# Nanobody side chains at a helical site on a TraR/DksA regulator

The site on this TraR/DksA family transcriptional regulator from Oceanospirillaceae mixes hydrophobic side chains with acidic and basic ones, across helices and adjoining loops. A binder must cover nonpolar surface without stranding the neighboring charges away from water. All structures are computed, and changes in binding are a model's assessment of those predicted interfaces, not measurements.

Target sequence: MDREQLERCHEALIKLKQELSEEIASLEQSARPVQLDQQAVGRVSRGDAMQQQSMALANLEQCRQRMQEVMHAEQRFSEAEYGYCEHCDSVISLPRLLARPESRFCLSCQSAVERTQ

Starting nanobody: QVQLVESGGGLVQAGGSLRLSCAASGYTDSIYAYGWFRQAPGKEREGVAAMAILGGIPLYADSVKGRFTISRDKGKNTVYLQMDSLKPEDTATYYCAARSIGLRGGQYDHWGQGTQVTVSS

Computed backbone of the complex, before any changes:
């Protein structure tokens, strides 16, 4: 990759980090314990509130995992190692990095890792 | 095709400060990171500070954390090392280095000629 391509990927990574930070904050509110709904019985049942909390907790877990990948990518930028597959050391395609700037693996290696786990 | 020229070295008393400058010229768009290294007589060259041109927190050797600050003026292609609270053990030749895009493993492929820093007790 050249400097301009790296800059585009870095901008995409920063934007993703900001979006995840905002989503995590929102999901932390939605994942709060259910006891508040005991006084608001008319519109949301206890069962519905617990299901909504469970979905929020699952989504929060996924956002936090993705944030860890973003932080890892930031470290890769600082080390001047960004954009290389961590399995086979090949260059990760620019379209893949622009779509998922936190990517650690090329498409082939990502597919292989997912099949073995 | 990249040239690096250090300046700002000299003699200073312990506890004093110096600011080193490194002017980069040539094809500087190929550079991903800058670093400062030092070598005292009879010792191996060691990394002191480094920074990538894109994001990230600057990296420092443990021996200089809190005393040295690396910074960059992207408008002038100039990298600085602010050295405060200097100690006699900081006496060394200081080198500016640059790392091209695509070079891996923490290696630096462009080097300045060095500037002498001498800290007297």
């Amino acid at each position: 990759m050249d400097r301009e391509q790296l800059e585009r990927c870095h901008e995409a990574l920063i934007k993703l980090k900001q979006e995840l930070s905002e989503e995590i904050a929102s999901l932390e509110q939605s994942a709060r314990p259910v006891q508040l709904d005991q006084q608001a019985v008319g519109r949301v049942s206890r069962g519905d509130a617990m299901q909504q909390q469970s979905m929020a907790l699952a989504n929060l877990e996924q956002c936090r995992q993705r944030m860890q990948e973003v932080m890892h990518a930031e470290q890769r930028f600082s080390e001047a190692e960004y954009g290389y597959c961590e399995h086979c050391d090949s260059v990760i395609s620019l379209p893949r990095l622009l779509a998922r700037p936190e990517s650690r693996f090329c498409l082939s290696c990502q597919s292989a890792v997912e099949r073995t786990q | 095709q990249v040239q690096l020229v250090e300046s700002g070295g000299g003699l200073v008393q312990a506890g004093g400060s110096l600011r080193l400058s490194c002017a980069a010229s040539g094809y500087t768009d190929s550079i991903y990171a800058y670093g400062w290294f030092r070598q005292a007589p009879g010792k191996e060259r060691e990394g002191v500070a480094a920074m990538a041109i894109l994001g990230g927190i600057p990296l420092y050797a443990d021996s200089v954390k809190g005393r040295f600050t690396i910074s960059r003026d992207k408008g002038k292609n100039t990298v600085y090392l602010q050295m405060d609270s200097l100690k006699p053990e900081d006496t060394a030749t200081y080198y500016c280095a640059a790392r091209s895009i695509g070079l891996r493993g923490g290696q630096y492929d462009h080097w300045g000629q060095g500037t002498q820093v001498t800290v007297s007790s």

Numbering is sequential along each chain and follows no antibody scheme. Initially, the binder's CDR1 contacts target Arg3, CDR2 lies against the helices around His10 and Phe77, and CDR3 forms salt bridges with Glu81 and Asp89. Each variant is made from the incumbent, the best design so far, and compared with it.

## The helical face and the Glu79 backbone

The first variant has glycine in place of the binder's CDR1 Tyr32, which packs against target Leu6 and Ala80, and proline in place of CDR2 Leu54, which rests on Leu6, Glu7, His10 and Phe77. Assessed against the target, it shows a predicted gain in affinity and becomes the incumbent. Pro54 keeps the leucine's partners, while Gly32 only grazes Ala80. Binder Ile57 gains a backbone hydrogen bond to target Ser78, and binder Arg99 stops packing against Ala80. The loops may settle differently, but this comparison cannot separate the replacements.

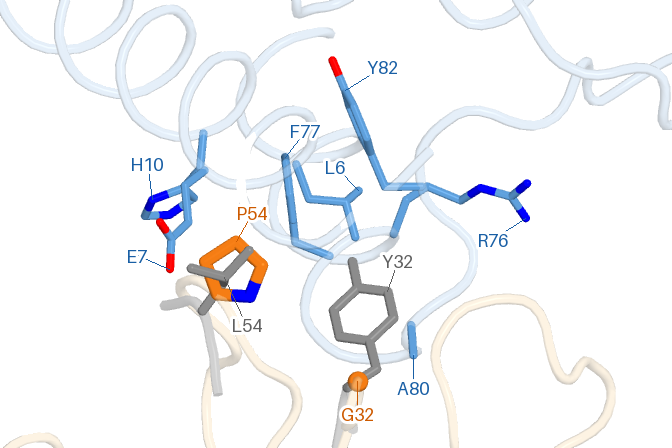
Proline in place of Leu54 and glycine in place of Tyr32 near target Leu6, His10, Phe77 and Ala80, with old side chains gray, new ones orange and target residues blue. Dashes in these pictures mark polar contacts in a single prediction; a bond that most other predictions lack is treated as absent in the text.

Next, histidine in place of Ile57, the CDR2 residue bonded to target Ser78, accompanies serine in place of CDR3 Arg99, which hydrogen-bonds to the target's Glu79 backbone. The modelled grip loosens sharply, and no reliable pose emerges. Serine is probably too short to reach Glu79, although either replacement could be responsible.

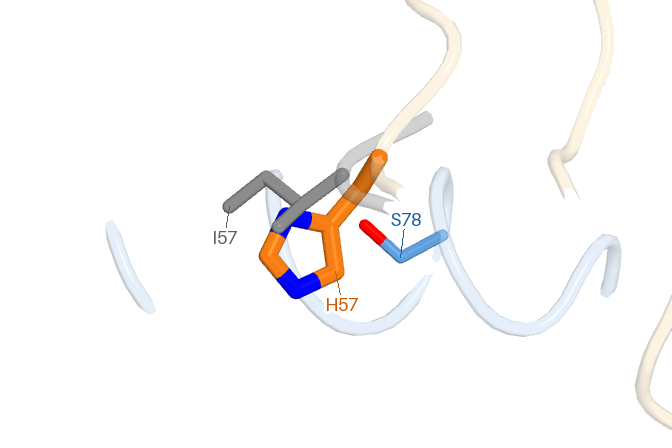
Histidine in place of Ile57 near target Ser78, laid onto the earlier design's pose.

Glutamine in place of Arg99 changes the Glu79 bonding partner alone. The predicted outcome for target engagement is a loss. Gln99 merely brushes target Ala80, suggesting that this shorter, neutral side chain leaves the missing bond uncompensated in this design.

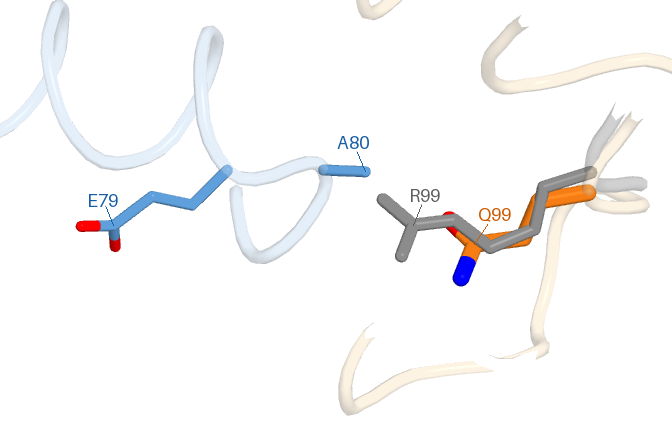
Glutamine in place of Arg99 beside target Glu79 and Ala80.

If the binder is given glutamate in place of Arg99, reversing the charge beside Glu79, it is expected to bind far worse. The model cannot place it with confidence. A carboxylate cannot donate a hydrogen bond to the backbone and is probably repelled by target Glu79 and Glu81.

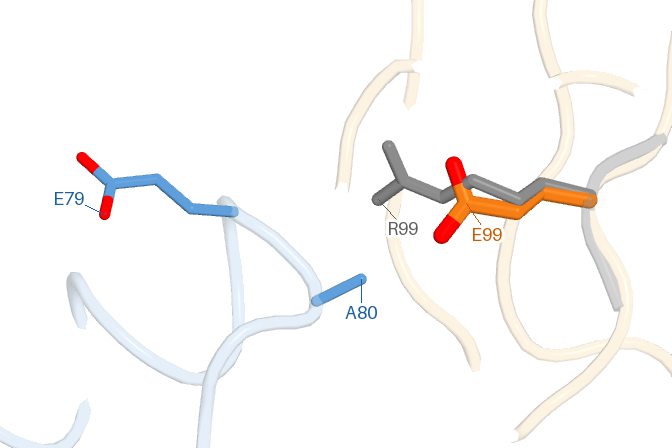
Glutamate in place of Arg99 near target Glu79 and Ala80, laid onto the earlier design's pose.

Leucine in place of Pro54 restores the original residue against target Leu6, Glu7, His10 and Phe77. The computed effect is unfavorable for binding. Leu54 has the same partners, and binder Asp29 even gains a salt bridge with target Arg3, so the contacts do not explain the loss. With Gly32 present, proline itself evidently contributes.

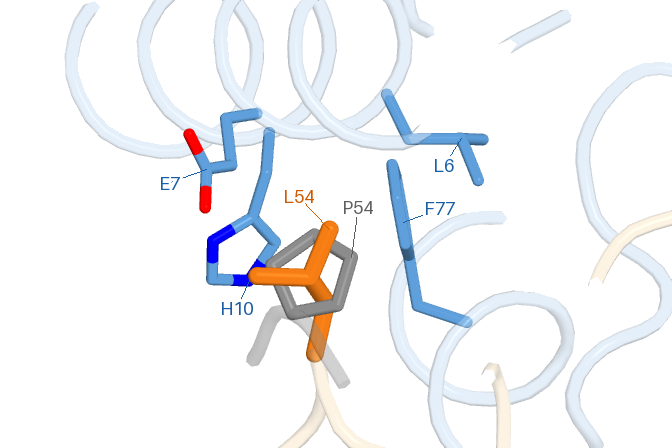
Leucine in place of Pro54 against target Leu6, Glu7, His10 and Phe77.

Proline in place of Gly56 alters a CDR2 position in faint contact with target Phe77 and Ser78. Against the incumbent, predicted binding is a tie. Pro56 packs against target Glu74 and binder Leu59 against Glu79, without clear benefit, so Gly56 stays.

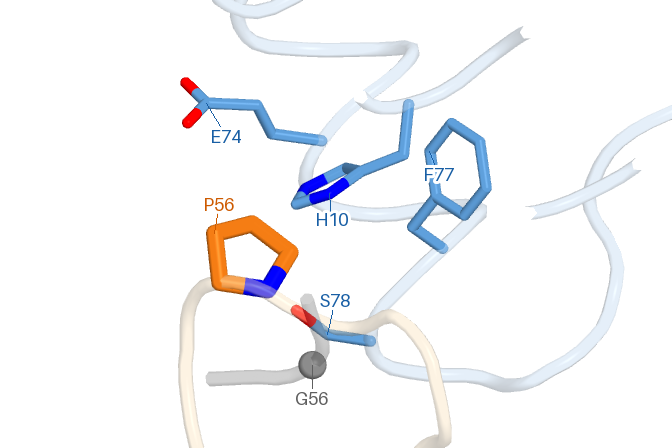
Proline in place of Gly56 near target His10, Glu74, Phe77 and Ser78.

Tyrosine in place of Arg99 puts a ring where arginine reaches the Glu79 backbone. This variant shows a large computed loss in affinity and has no dependable pose. A rigid, bulky ring may fit poorly in space that a flexible chain can occupy.

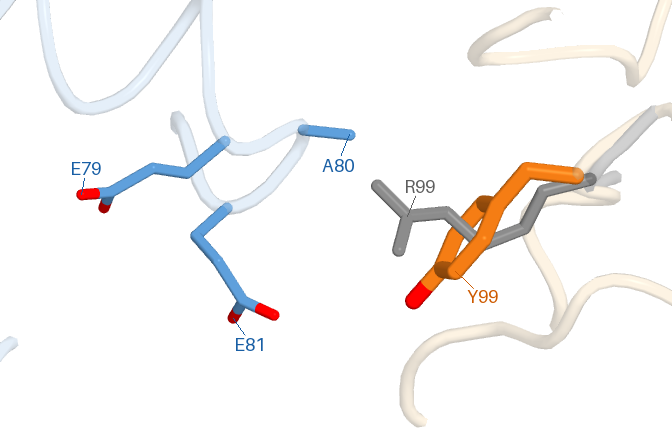
Tyrosine in place of Arg99 near target Glu79, Ala80 and Glu81, laid onto the earlier design's pose.

## CDR2 around His10 and Phe77

Leucine in place of Gly55 adds a side chain where the binder only skims target His10. The predicted grip loosens greatly, leaving the pose uncertain. There may be little room here, or the loop may need a backbone conformation that favors glycine.

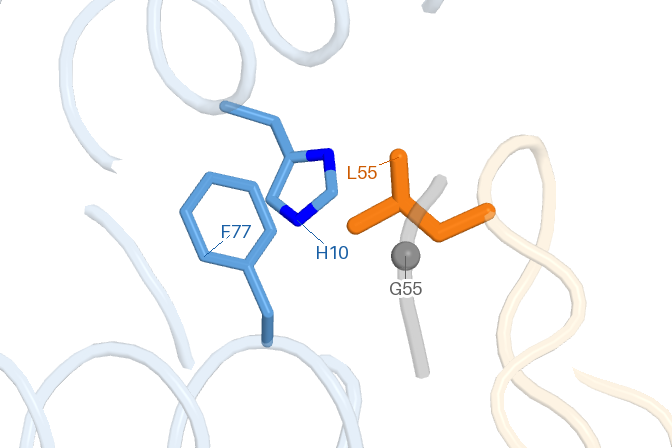
Leucine in place of Gly55 near target His10 and Phe77.

Tryptophan in place of Gly55 brings a broad aromatic surface to the same light His10 contact. The modelled outcome is a heavy loss of engagement, again without a trustworthy pose. Aliphatic and aromatic bulk thus fare alike, consistent with a restriction on space or backbone shape.

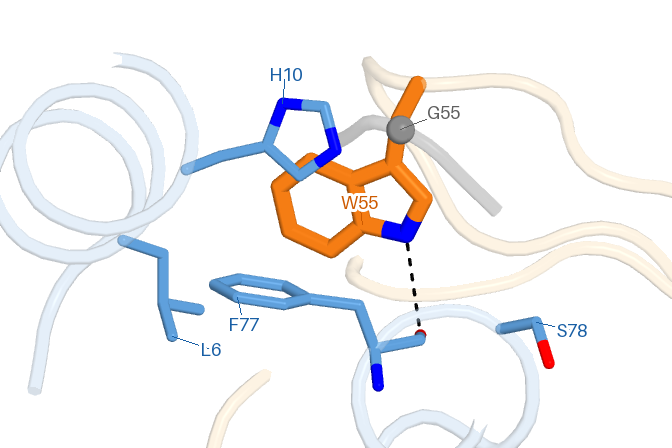
Tryptophan in place of Gly55 near target Leu6, His10, Phe77 and Ser78.

Given aspartate in place of Pro54, on the patch around target Leu6 and Phe77, and tyrosine in place of Arg99, beside Glu79, the binder is predicted to bind much worse. No convincing complex results. Burying an acid near target Glu7 could be costly, but Tyr99 alone causes a large loss, so the aspartate's effect is unresolved.

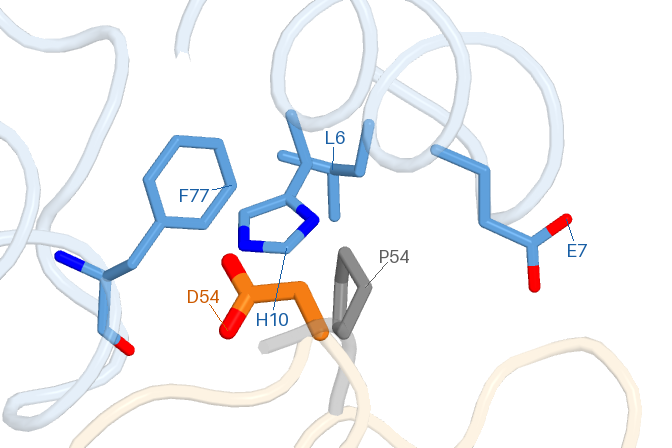
Aspartate in place of Pro54 near target Leu6, Glu7, His10 and Phe77, laid onto the earlier design's pose.

Phenylalanine in place of Gly56 enlarges the residue that grazes target Phe77 and Ser78. The predicted effect is favorable for binding, and the variant becomes the incumbent. Phe56 packs against target His10, Leu13, Ile14, Glu74 and Phe77. Binder Gly55 gains a backbone hydrogen bond to His10, and Leu59 settles against Ser78 and Glu79. The ring apparently covers hydrophobic surface between the helices that proline cannot reach.

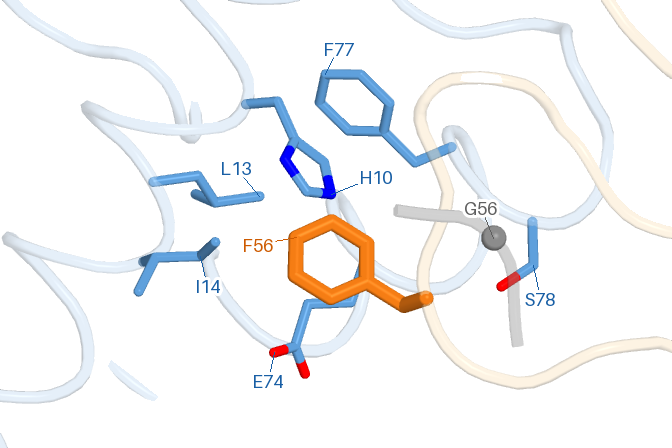
Phenylalanine in place of Gly56 among target His10, Leu13, Ile14, Glu74 and Phe77.

Phenylalanine in place of Pro54 sets another ring at the contact with target Leu6, Glu7, His10 and Phe77. In computed binding the advantage goes to the variant, which is carried forward. Phe54 retains those partners, extends to Arg3 and forms a backbone hydrogen bond to His10, while the Phe56 backbone bonds to Ser78. Binder Thr28, Ile31 and Ile53 lose their bonds or packing with Arg3. Since leucine does worse than proline, ring shape and fit probably matter more than hydrophobicity alone.

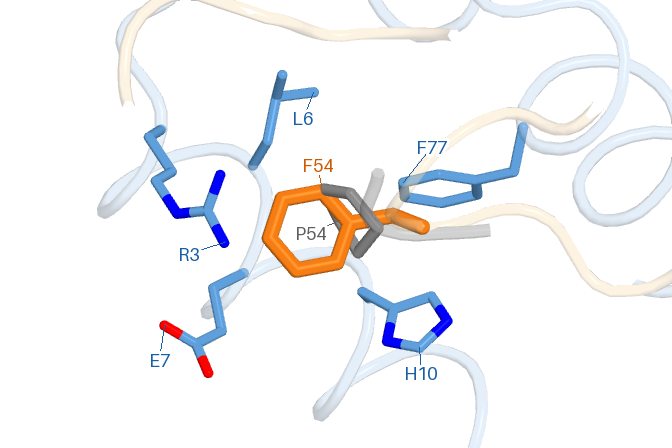
Phenylalanine in place of Pro54 against target Arg3, Leu6, Glu7, His10 and Phe77.

## The target's N terminus and the Ser78 edge

Lysine in place of Ile101 introduces a charge where CDR3 packs against target Arg3 and Leu6. The variant shows a steep predicted loss in affinity, and its pose cannot be established. Lysine likely suits neither the nonpolar leucine nor the positive arginine.

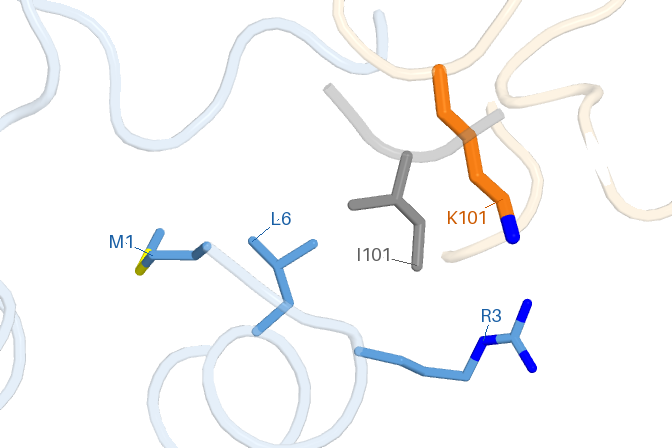
Lysine in place of Ile101 near target Met1, Arg3 and Leu6.

Histidine in place of Ile57, whose backbone bonds to target Ser78, now appears alone. The modelled grip tightens, and this variant takes over as incumbent. His57 keeps the backbone bond, packs against Ser78 and hydrogen-bonds to target Gln75, which isoleucine's side chain cannot do. This points to Ser99 as the cause of the earlier paired loss, although CDR2 has changed in between.

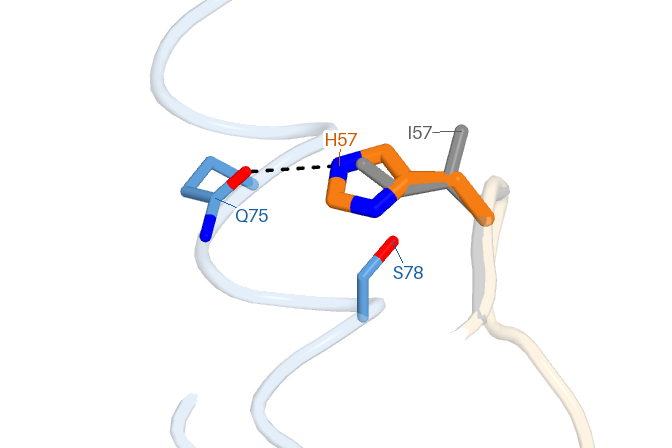
Histidine in place of Ile57 beside target Gln75 and Ser78.

Valine in place of Ile101, at target Arg3 and Leu6, is combined with proline in place of CDR3 Gly105, whose backbone bonds to target Glu81. The computed outcome for engagement is a loss. Val101 shifts to target Asp2, and Pro105 packs against Glu81 without the bond, consistent with proline's lack of an amide hydrogen. Binder Arg104 stops packing on Glu81 but escapes the like charge of target Arg76, and binder Asp29 gains a backbone bond to Arg3. Either replacement could account for the decline.

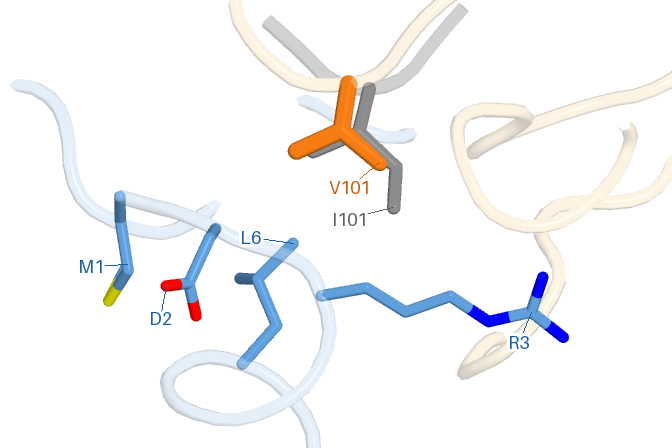
Valine in place of Ile101 near target Met1, Asp2, Arg3 and Leu6.

## The CDR2 tip and its borders

With tyrosine in place of Gly55, which now lightly touches target His10, Phe77 and Ser78, the binder is expected to bind far worse. Tyr55 makes a backbone hydrogen bond to His10 as Phe54 loses its own, and binder Leu59 gains packing on Ser78. These shifts hardly explain so large a loss, but bulk at this position may again distort the loop.

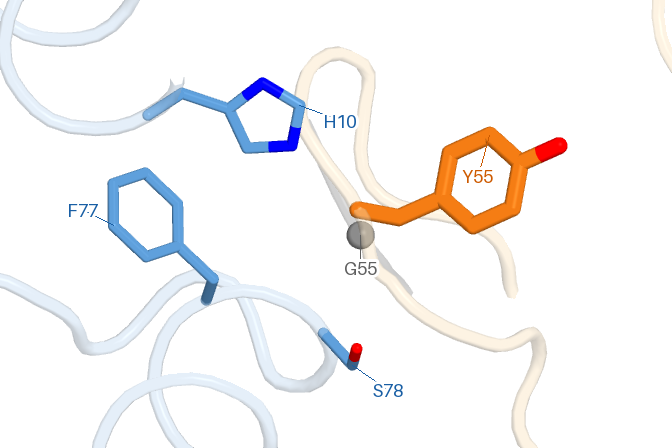
Tyrosine in place of Gly55 near target His10, Phe77 and Ser78.

Tyrosine in place of Phe56 adds a hydroxyl to the ring lying among target His10, Leu13, Ile14, Glu74 and Phe77. The modelled effect is unfavorable for binding. The contacts are unchanged, so one possible cost is burial of the hydroxyl without a partner.

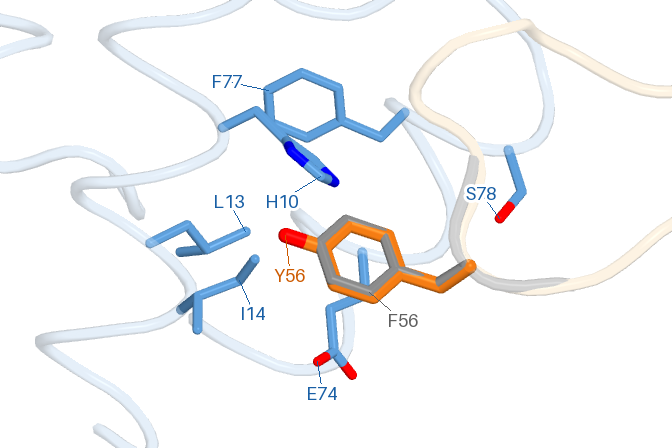
Tyrosine in place of Phe56 among target His10, Leu13, Ile14, Glu74 and Phe77.

Isoleucine in place of Leu59 moves the branch point of a CDR2 side chain resting on target Glu79. Variant and incumbent tie in predicted binding, and Leu59 is retained. Ile59 packs against the same residue, suggesting a contact that tolerates either shape.

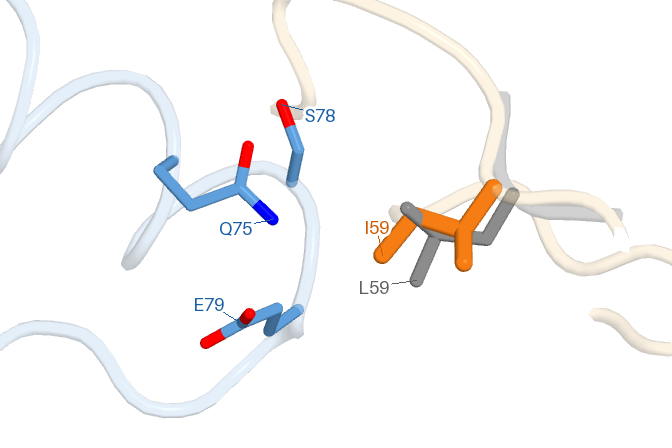
Isoleucine in place of Leu59 near target Gln75, Ser78 and Glu79.

Glutamine in place of Arg99 revisits the Glu79 backbone bond with CDR2 remodelled. This time the variant shows essentially no change in predicted affinity, and Arg99 stays. Gln99 again only brushes target Ala80. New backbone bonds link binder Asp29 to Arg3 and Gly105 to Ala80, while binder Ile101 trades Leu6 for Asp2 and Ala52 leaves Ala80. These adjustments, or the stronger modelled CDR2 anchorage, may offset the missing bond.

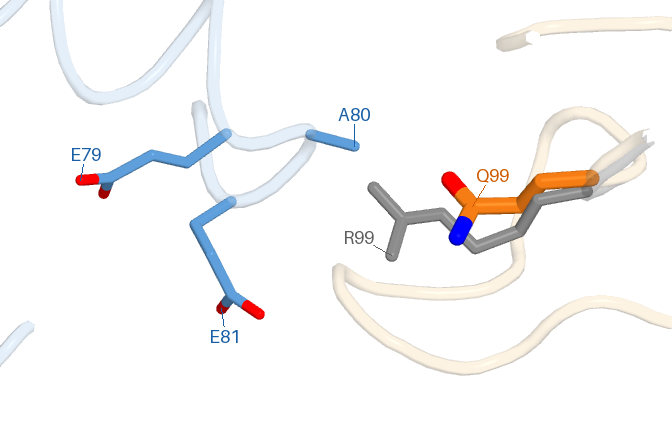
Glutamine in place of Arg99 near target Glu79, Ala80 and Glu81.

## The assembled interface

The best design carries Gly32, Phe54, Phe56 and His57. It has a confidently modelled interface and is predicted to bind far better than the starting nanobody.

Final sequence: QVQLVESGGGLVQAGGSLRLSCAASGYTDSIGAYGWFRQAPGKEREGVAAMAIFGFHPLYADSVKGRFTISRDKGKNTVYLQMDSLKPEDTATYYCAARSIGLRGGQYDHWGQGTQVTVSS

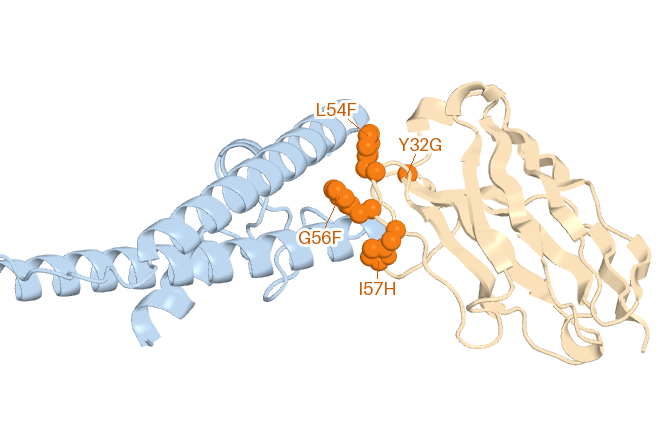
The whole final complex, with the target pale blue, the binder pale orange and side chains that differ from the start as orange spheres.

The predictions favor a binder whose CDR2 carries the interface. Phenylalanine at position 54 covers target Leu6, His10 and Phe77, phenylalanine at 56 reaches Leu13 and Ile14, and histidine at 57 supplies polar contacts to Gln75 and Ser78. Position 55 is best left as glycine, while 59 accepts leucine or isoleucine. Gly32 is carried along but never assessed alone.

In CDR3, the predictions favor nonpolar isoleucine at 101 against target Leu6 and arginine at 99 for the Glu79 backbone, although glutamine matches it once CDR2 is remodelled. Binder Arg104, never varied, pairs with target Glu81 and Asp89, and the Gly105 backbone bonds to Glu81. The computed results argue against bulk at 55, a ring hydroxyl at 56, an acidic or aromatic side chain at 99 and a positive charge at 101.